# Designing a minibinder for a Klebsiella pneumoniae polysaccharide pyruvyl transferase family protein

Target sequence: MHQNNLKNKLNEILPFIKDKNEVIFLDYPVYLNVGDLLIYHGTENFFKENNINVKLRRSNARYSVKEIEKYLNPNTVILMQGGGNFGDLYPEFQKFRQDVVSSFPDTRIGFVE

Starting minibinder: MSLFGEVFEVLMERLGDEDRLEVIEAFIEIEQLGSEDEIERVAEKYADRLMDPEISPSELLEVLREFKREIASQ

Folding the sequences together gives this model.
Amino acid sequence: MHQNNLKNKLNEILPFIKDKNEVIFLDYPVYLNVGDLLIYHGTENFFKENNINVKLRRSNARYSVKEIEKYLNPNTVILMQGGGNFGDLYPEFQKFRQDVVSSFPDTRIGFVE
Amino acid sequence: MSLFGEVFEVLMERLGDEDRLEVIEAFIEIEQLGSEDEIERVAEKYADRLMDPEISPSELLEVLREFKREIASQ
Repeated sequence: MHQNNLKNKLNEILPFIKDKNEVIFLDYPVYLNVGDLLIYHGTENFFKENNINVKLRRSNARYSVKEIEKYLNPNTVILMQGGGNFGDLYPEFQKFRQDVVSSFPDTRIGFVE
Repeated sequence: MSLFGEVFEVLMERLGDEDRLEVIEAFIEIEQLGSEDEIERVAEKYADRLMDPEISPSELLEVLREFKREIASQ
């Protein structure tokens, strides 16, 4: 995977982050896949470079829609990584994405994949 | 959940942002460099900081070795 593609996608998301303390990052990888770990690493560097303070991080293995809801306010942006090809091959990873999208229709959700 | 996943969730809970990034950089460097010394360095550096009764230093070392073997088999 090209890091320039990830950087371009993250730069497209940046203008929608109105409050740098109001980012929730979901669906980082909890499995051995070097490509997905590179995406995770690049995304965390993006947060650091742009002074973004992620207030909640949750994986597919330990998320709760009810918990995520408690962290939301009008300016909160959710960023989801997902598994890329793993997400397509493992429908359970699609469920996390679907749960978030269906549960929070008024929240800005960006996808980092 | 795999042993890697268990260790990574502990890292997410216990380490600050800079330390997490350093550990992930070590995972990525192991893919690129393949050095056993790098695996051992990461395990030794973070063993005491994890201090989780369910994840020992030897388990961290084994996760890093499995990561190395997985890359080598691809």

All structures and binding changes described here are computed predictions, not laboratory measurements.

## E25Y

What happens when the binder's Glu25, in helix 2, becomes tyrosine? The candidate comes out behind the starting design in the prediction. Glu25 lies against the target's His41 and hydrogen-bonds to it, whereas with tyrosine the binder has no reliable placement. A long phenol ring probably cannot reproduce the geometry of the carboxylate's bond.

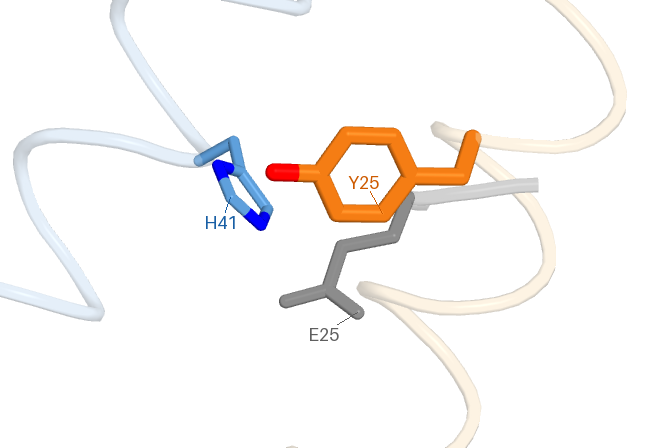
E25Y beside target His41, with the old side chain in gray, the new one in orange and the target in blue. The close-ups each come from a single predicted structure, whose polar contacts are dashed; the text goes by what most predictions agree on, which may be fewer bonds.

## M12Y

How does tyrosine fare in place of the binder's Met12, in helix 1? In the prediction it comes out behind the starting design. Met12 only grazes target Tyr28 and Tyr40, which might suggest room for something larger, but the variant's docking is uncertain. A rigid aromatic ring may be an awkward fit there.

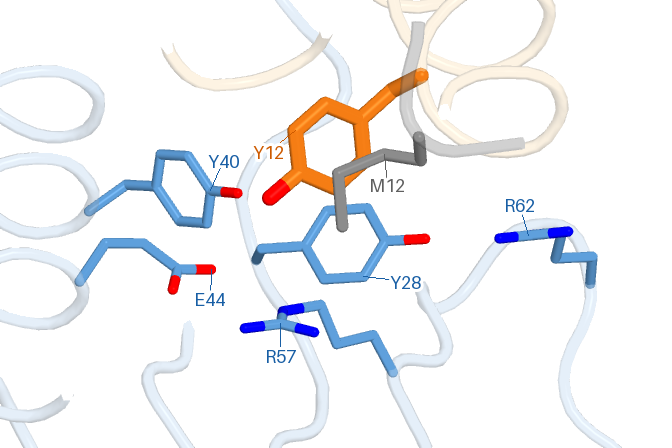
M12Y laid onto the earlier pose, near target Tyr28, Tyr40, Glu44, Arg57 and Arg62.

## I28K

What does lysine do at the binder's Ile28, in helix 2? This candidate comes out behind in the prediction. Ile28 rests on target Leu38 and His41, and no dependable complex emerges once it is replaced. The likely cost is putting a charge against a largely nonpolar surface.

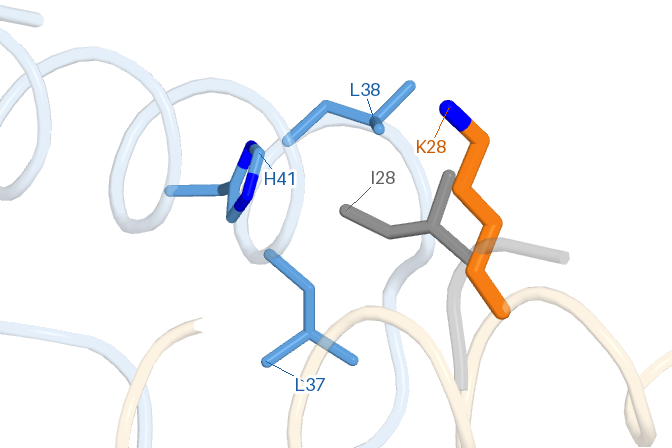
I28K with target Leu37, Leu38 and His41.

## F4Y/E18D/Q32R

What follows from three conservative or polar replacements, one in helix 1 and two in helix 2? Together they come out ahead in the prediction and are carried forward as the best design so far.

The binder's Phe4 touches target Leu32, while Tyr4 has no lasting contact in this model. Asp18 keeps the salt bridge that Glu18 makes to target Lys48, and neither Gln32 nor Arg32 engages the target steadily. The gains lie elsewhere: binder Met1 settles on target Val30 and Ala61, and binder Glu13 pairs with target Arg58. The binder may be seated a little differently, but no single replacement can take the credit.

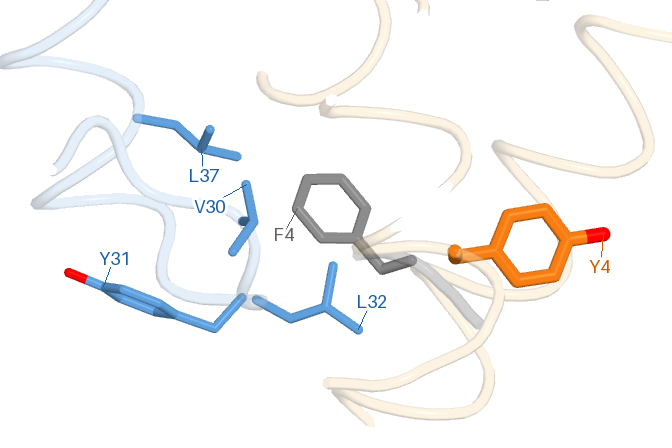
F4Y with target Val30, Tyr31, Leu32 and Leu37.

## L21P

What is the effect of proline at the binder's Leu21, in helix 2? The prediction has it coming out far behind the best design so far. Leu21 lies across His41, Glu44 and Asn45 on a target helix, and the variant cannot be placed with confidence. Proline removes much of that packing surface and lacks the backbone NH that a helix uses for hydrogen bonding, so it probably harms both contact and shape.

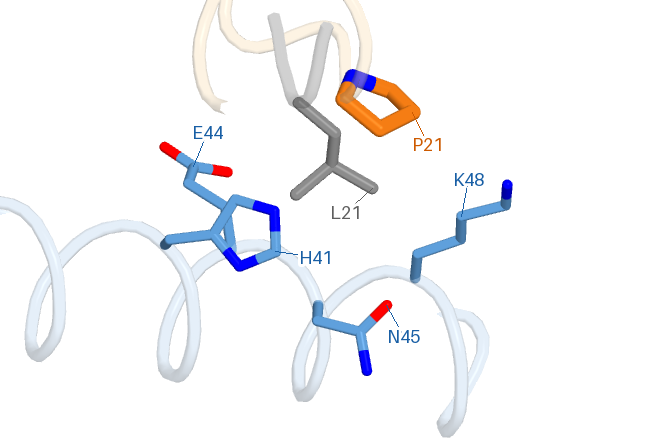
L21P laid onto the earlier pose, facing target His41, Glu44, Asn45 and Lys48.

## D18N/R20K/E70R

How does the binder respond to losing a charge at position 18, swapping basic residues at 20 and reversing a charge at 70? It comes out far behind in the prediction, with no trustworthy pose.

In helix 2, binder Asp18 bridges to target Lys48, while binder Arg20 bridges to target Glu44 and lies against target Arg57 despite their like charges. Binder Glu70, in helix 4, touches target Leu32. Asparagine cannot form an ion pair, and lysine lacks arginine's flat guanidinium group, but the three effects cannot be separated.

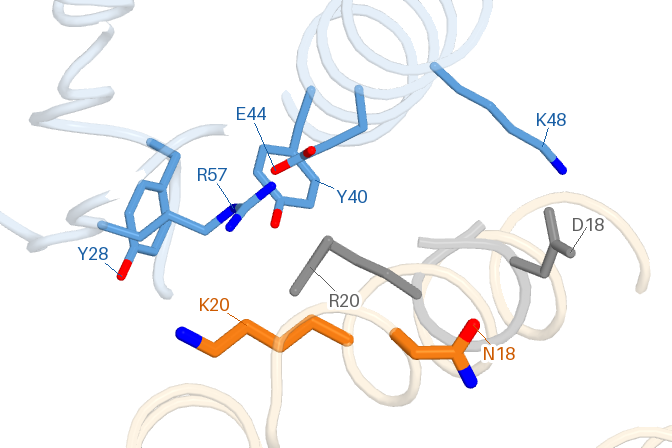
R20K and D18N with target Tyr28, Tyr40, Glu44, Lys48 and Arg57.

## E66D

Does it matter if the binder's Glu66, in helix 4, is shortened to aspartate? The candidate comes out behind in the prediction. Neither residue holds a contact with the target. Elsewhere, binder Ile24 gains target Leu37 and binder Met1 loses target Val30, an exchange that does not clearly explain the result. Aspartate's lower helix propensity may contribute.

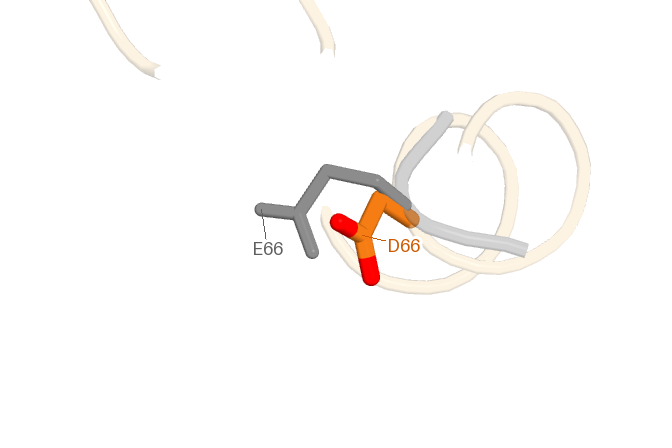
E66D with the old binder laid onto the new pose and no target residue near enough to draw.

## M12I

What about isoleucine at the binder's Met12? It comes out ahead in the prediction, so Ile12 joins the best design so far.

Met12 by now packs against target Tyr28 and Tyr40, whereas Ile12 just brushes Tyr40. Binder Ile24 gains target Glu44, and binder Glu31 and Ile39 both reach target Leu32. Three pairings disappear: binder Phe8 with target Tyr28, binder Glu13 with target Arg58, and binder Phe67 with target Leu32. Since tyrosine here falls behind, one reading is that a compact side chain lets the surrounding helices settle better.

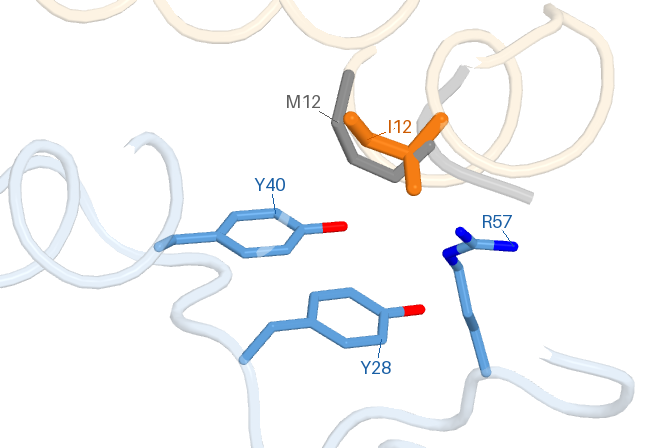
M12I with target Tyr28, Tyr40 and Arg57.

## R20L

The binder's Arg20 sits near another positive charge, so what happens if it becomes leucine? The replacement comes out far behind in the prediction. Arg20 lies against target Glu44 and Arg57, and without it the binding arrangement becomes uncertain. Any relief from repulsion seems to be outweighed by losing a long, polar side chain beside an acid. Arginines can also stack against each other, especially with a carboxylate nearby.

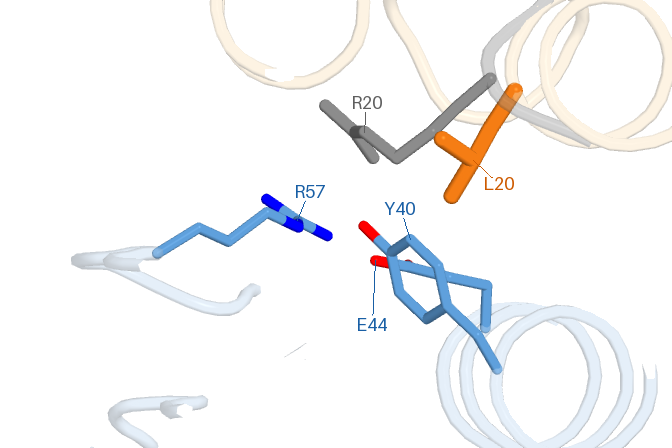
R20L laid onto the earlier pose, near target Tyr40, Glu44 and Arg57.

## S2W/R20H/I24Y

How do three ring-bearing side chains fare, one in the opening loop and two in helix 2? This set comes out far behind in the prediction and yields no convincing docking.

Binder Ser2 has no regular target partner, binder Arg20 meets target Glu44 and Arg57, and binder Ile24 nestles against target Tyr40, His41 and Glu44. Histidine is shorter than arginine and mostly uncharged, and tyrosine may crowd the site at 24. Given the leucine result, losing Arg20 could be enough, though this candidate cannot show that.

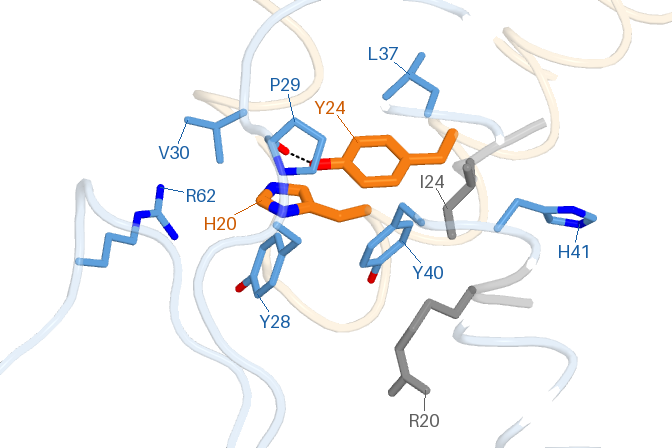
I24Y and R20H with target residues including Tyr28, Leu37, Tyr40 and His41.

## M1Y/E9Y/R20E

What comes of tyrosines at binder positions 1 and 9, together with a charge reversal at 20? In the prediction the candidate comes out far behind, and its position on the target is unresolved.

Binder Met1 touches target Val30. Binder Glu9, in helix 1, packs against target Val30 and Arg62, hydrogen-bonds to target Ser59 and forms a salt bridge with Arg62, which tyrosine cannot do. Glu20 might attract target Arg57, but it would also face the negative charge of target Glu44. Any of these replacements could contribute.

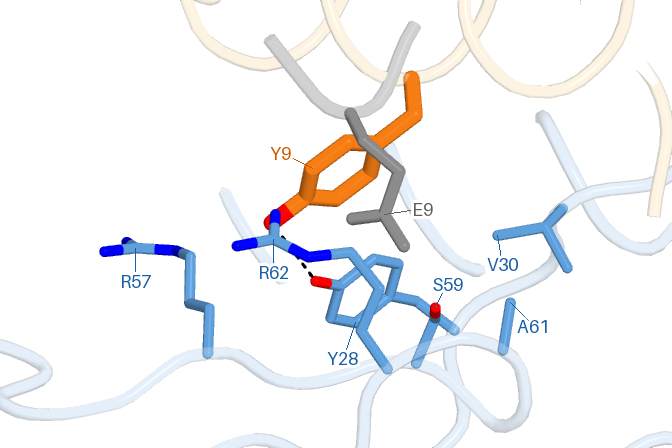
E9Y with target residues including Val30, Ser59, Ala61 and Arg62.

## R20W

How does tryptophan alone do at the binder's Arg20? It comes out far behind in the prediction. Trp20 still rests on target Arg57, and binder Phe8 picks up target Pro29, but the contact between position 20 and target Glu44 is gone. Because every candidate lacking Arg20 falls far behind, the site seems to need arginine's particular reach, shape and charge.

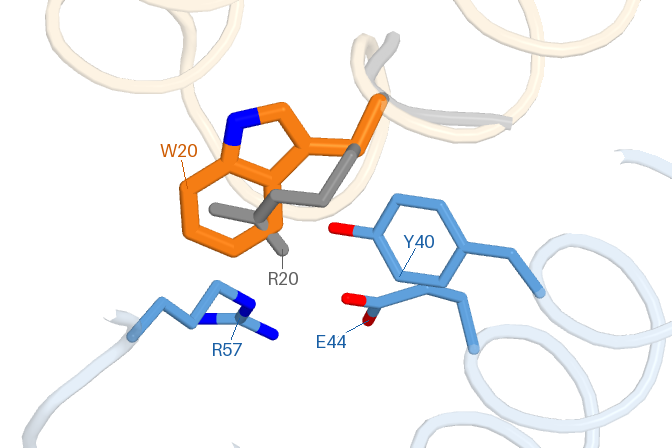
R20W with target Tyr40, Glu44 and Arg57.

## Y4M/I12Y/E31Y

What results from methionine at binder position 4 and tyrosines at 12 and 31? The trio comes out far behind in the prediction.

Binder Tyr4 now touches target Tyr31 and Leu32, and Met4 keeps only Leu32. Binder Glu31 touches target Leu32 and Val34, and its tyrosine replacement keeps only Val34. Binder Tyr12 makes more contact than Ile12, meeting target Tyr28, Val30 and Tyr40 and hydrogen-bonding to the backbone of target Pro29.

However, binder Phe8 leaves target Leu37 and Tyr40 for Tyr31 and Leu32. Binder Met1 loses target Val30, while binder Phe67 regains target Leu32. Tyr12 may be displacing Phe8, which would fit the M12Y result, although it is not isolated here. A well-connected new side chain does not guarantee a better interface.

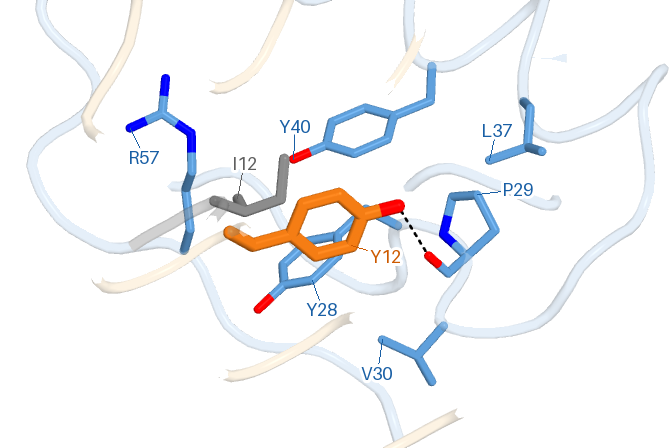
I12Y with target residues including Tyr28, Pro29, Val30 and Tyr40.

## D18S

What changes when the binder's Asp18 becomes serine? The candidate comes out behind in the prediction. Asp18 has no persistent contact in the current model, and Ser18 only skims target Lys48, so direct contacts explain little. Earlier models pair an acid here with Lys48, suggesting that the negative charge helps even without a fixed salt bridge.

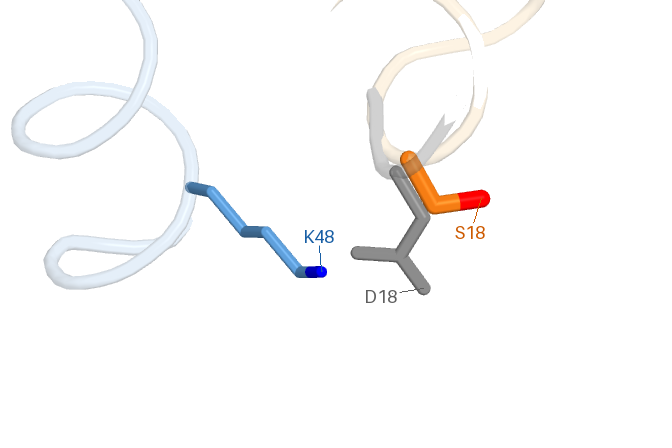
D18S beside target Lys48.

## S2P

What does proline do at the binder's Ser2, in the loop before helix 1? It comes out ahead in the prediction and is kept in the best design so far.

Neither residue makes a steady target contact in this comparison. Binder Phe8 and Ile12 both gain target Tyr28, however, and binder Glu13 switches its salt bridge from target Arg62 to Arg58. Proline is well tolerated at the start of a helix, and its rigidity may help position helix 1.

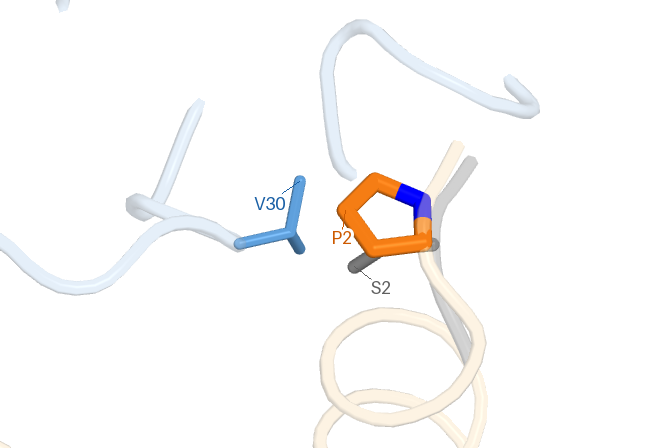
S2P near target Val30.

## E31R

What happens when the binder's Glu31, in helix 2, becomes arginine? The prediction has this candidate coming out ahead, and it becomes the best design so far.

Both side chains lie against target Leu32 and Val34, and arginine's longer aliphatic stem may suit that nonpolar patch. Binder Pro2 gains target Tyr31, binder Phe8 gains target Leu32, and binder Glu13 hydrogen-bonds to target Tyr28. Meanwhile, binder Phe8 and Glu9 lose target Val30, and binder Arg20 loses its intermittent salt bridge to target Glu44. Arg31 forms no salt bridge with the target, so the benefit may be partly indirect.

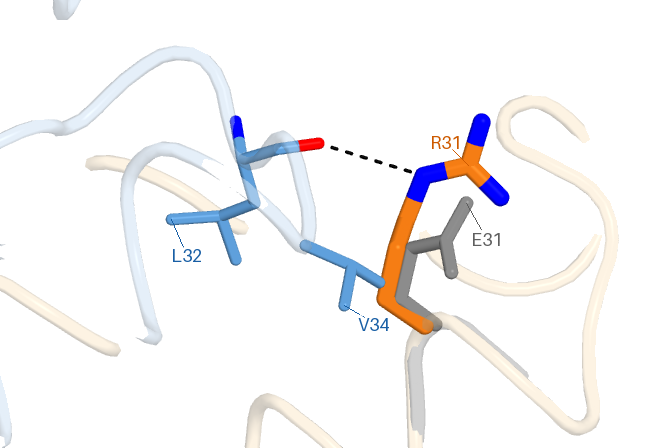
E31R with target Leu32 and Val34.

## What this target wants from a binder

The best design overall carries S2P/F4Y/M12I/E18D/E31R/Q32R. It comes out far ahead of the starting design in the prediction, with a confidently modelled interface.

Final sequence: MPLYGEVFEVLIERLGDDDRLEVIEAFIEIRRLGSEDEIERVAEKYADRLMDPEISPSELLEVLREFKREIASQ

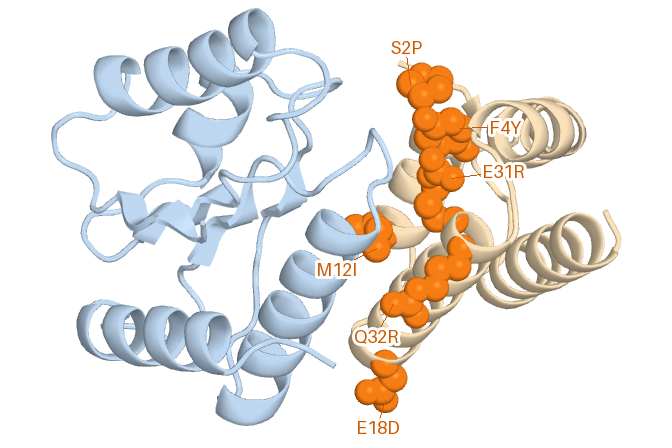
The final complex, with the target in pale blue, the binder in pale orange and side chains that differ from the start as orange spheres.

The predictions favor a nonpolar center. Binder Phe8 and a compact Ile12 cover target Tyr28 and Tyr40, with Phe8 also reaching target Leu32 and Leu37. Binder Leu21, Ile24 and Ile28 line the target helix from Leu37 to Asn45. Binder Tyr4, Phe27 and Arg31 gather around target Leu32, and proline suits binder position 2.

Around that center, they favor specific polar partners: binder Glu25 for target His41, an acid at binder position 18 for target Lys48, and binder Arg20 beside target Glu44 and Arg57. Binder Glu6, Glu9 and Glu13 pair with target Arg62 and Arg58, although none of the three is tested alone.

The predictions disfavor replacing the binder's Arg20, putting tyrosine at 12 or 25, placing lysine at 28, interrupting helix 2 with proline, and shortening Glu66 to aspartate.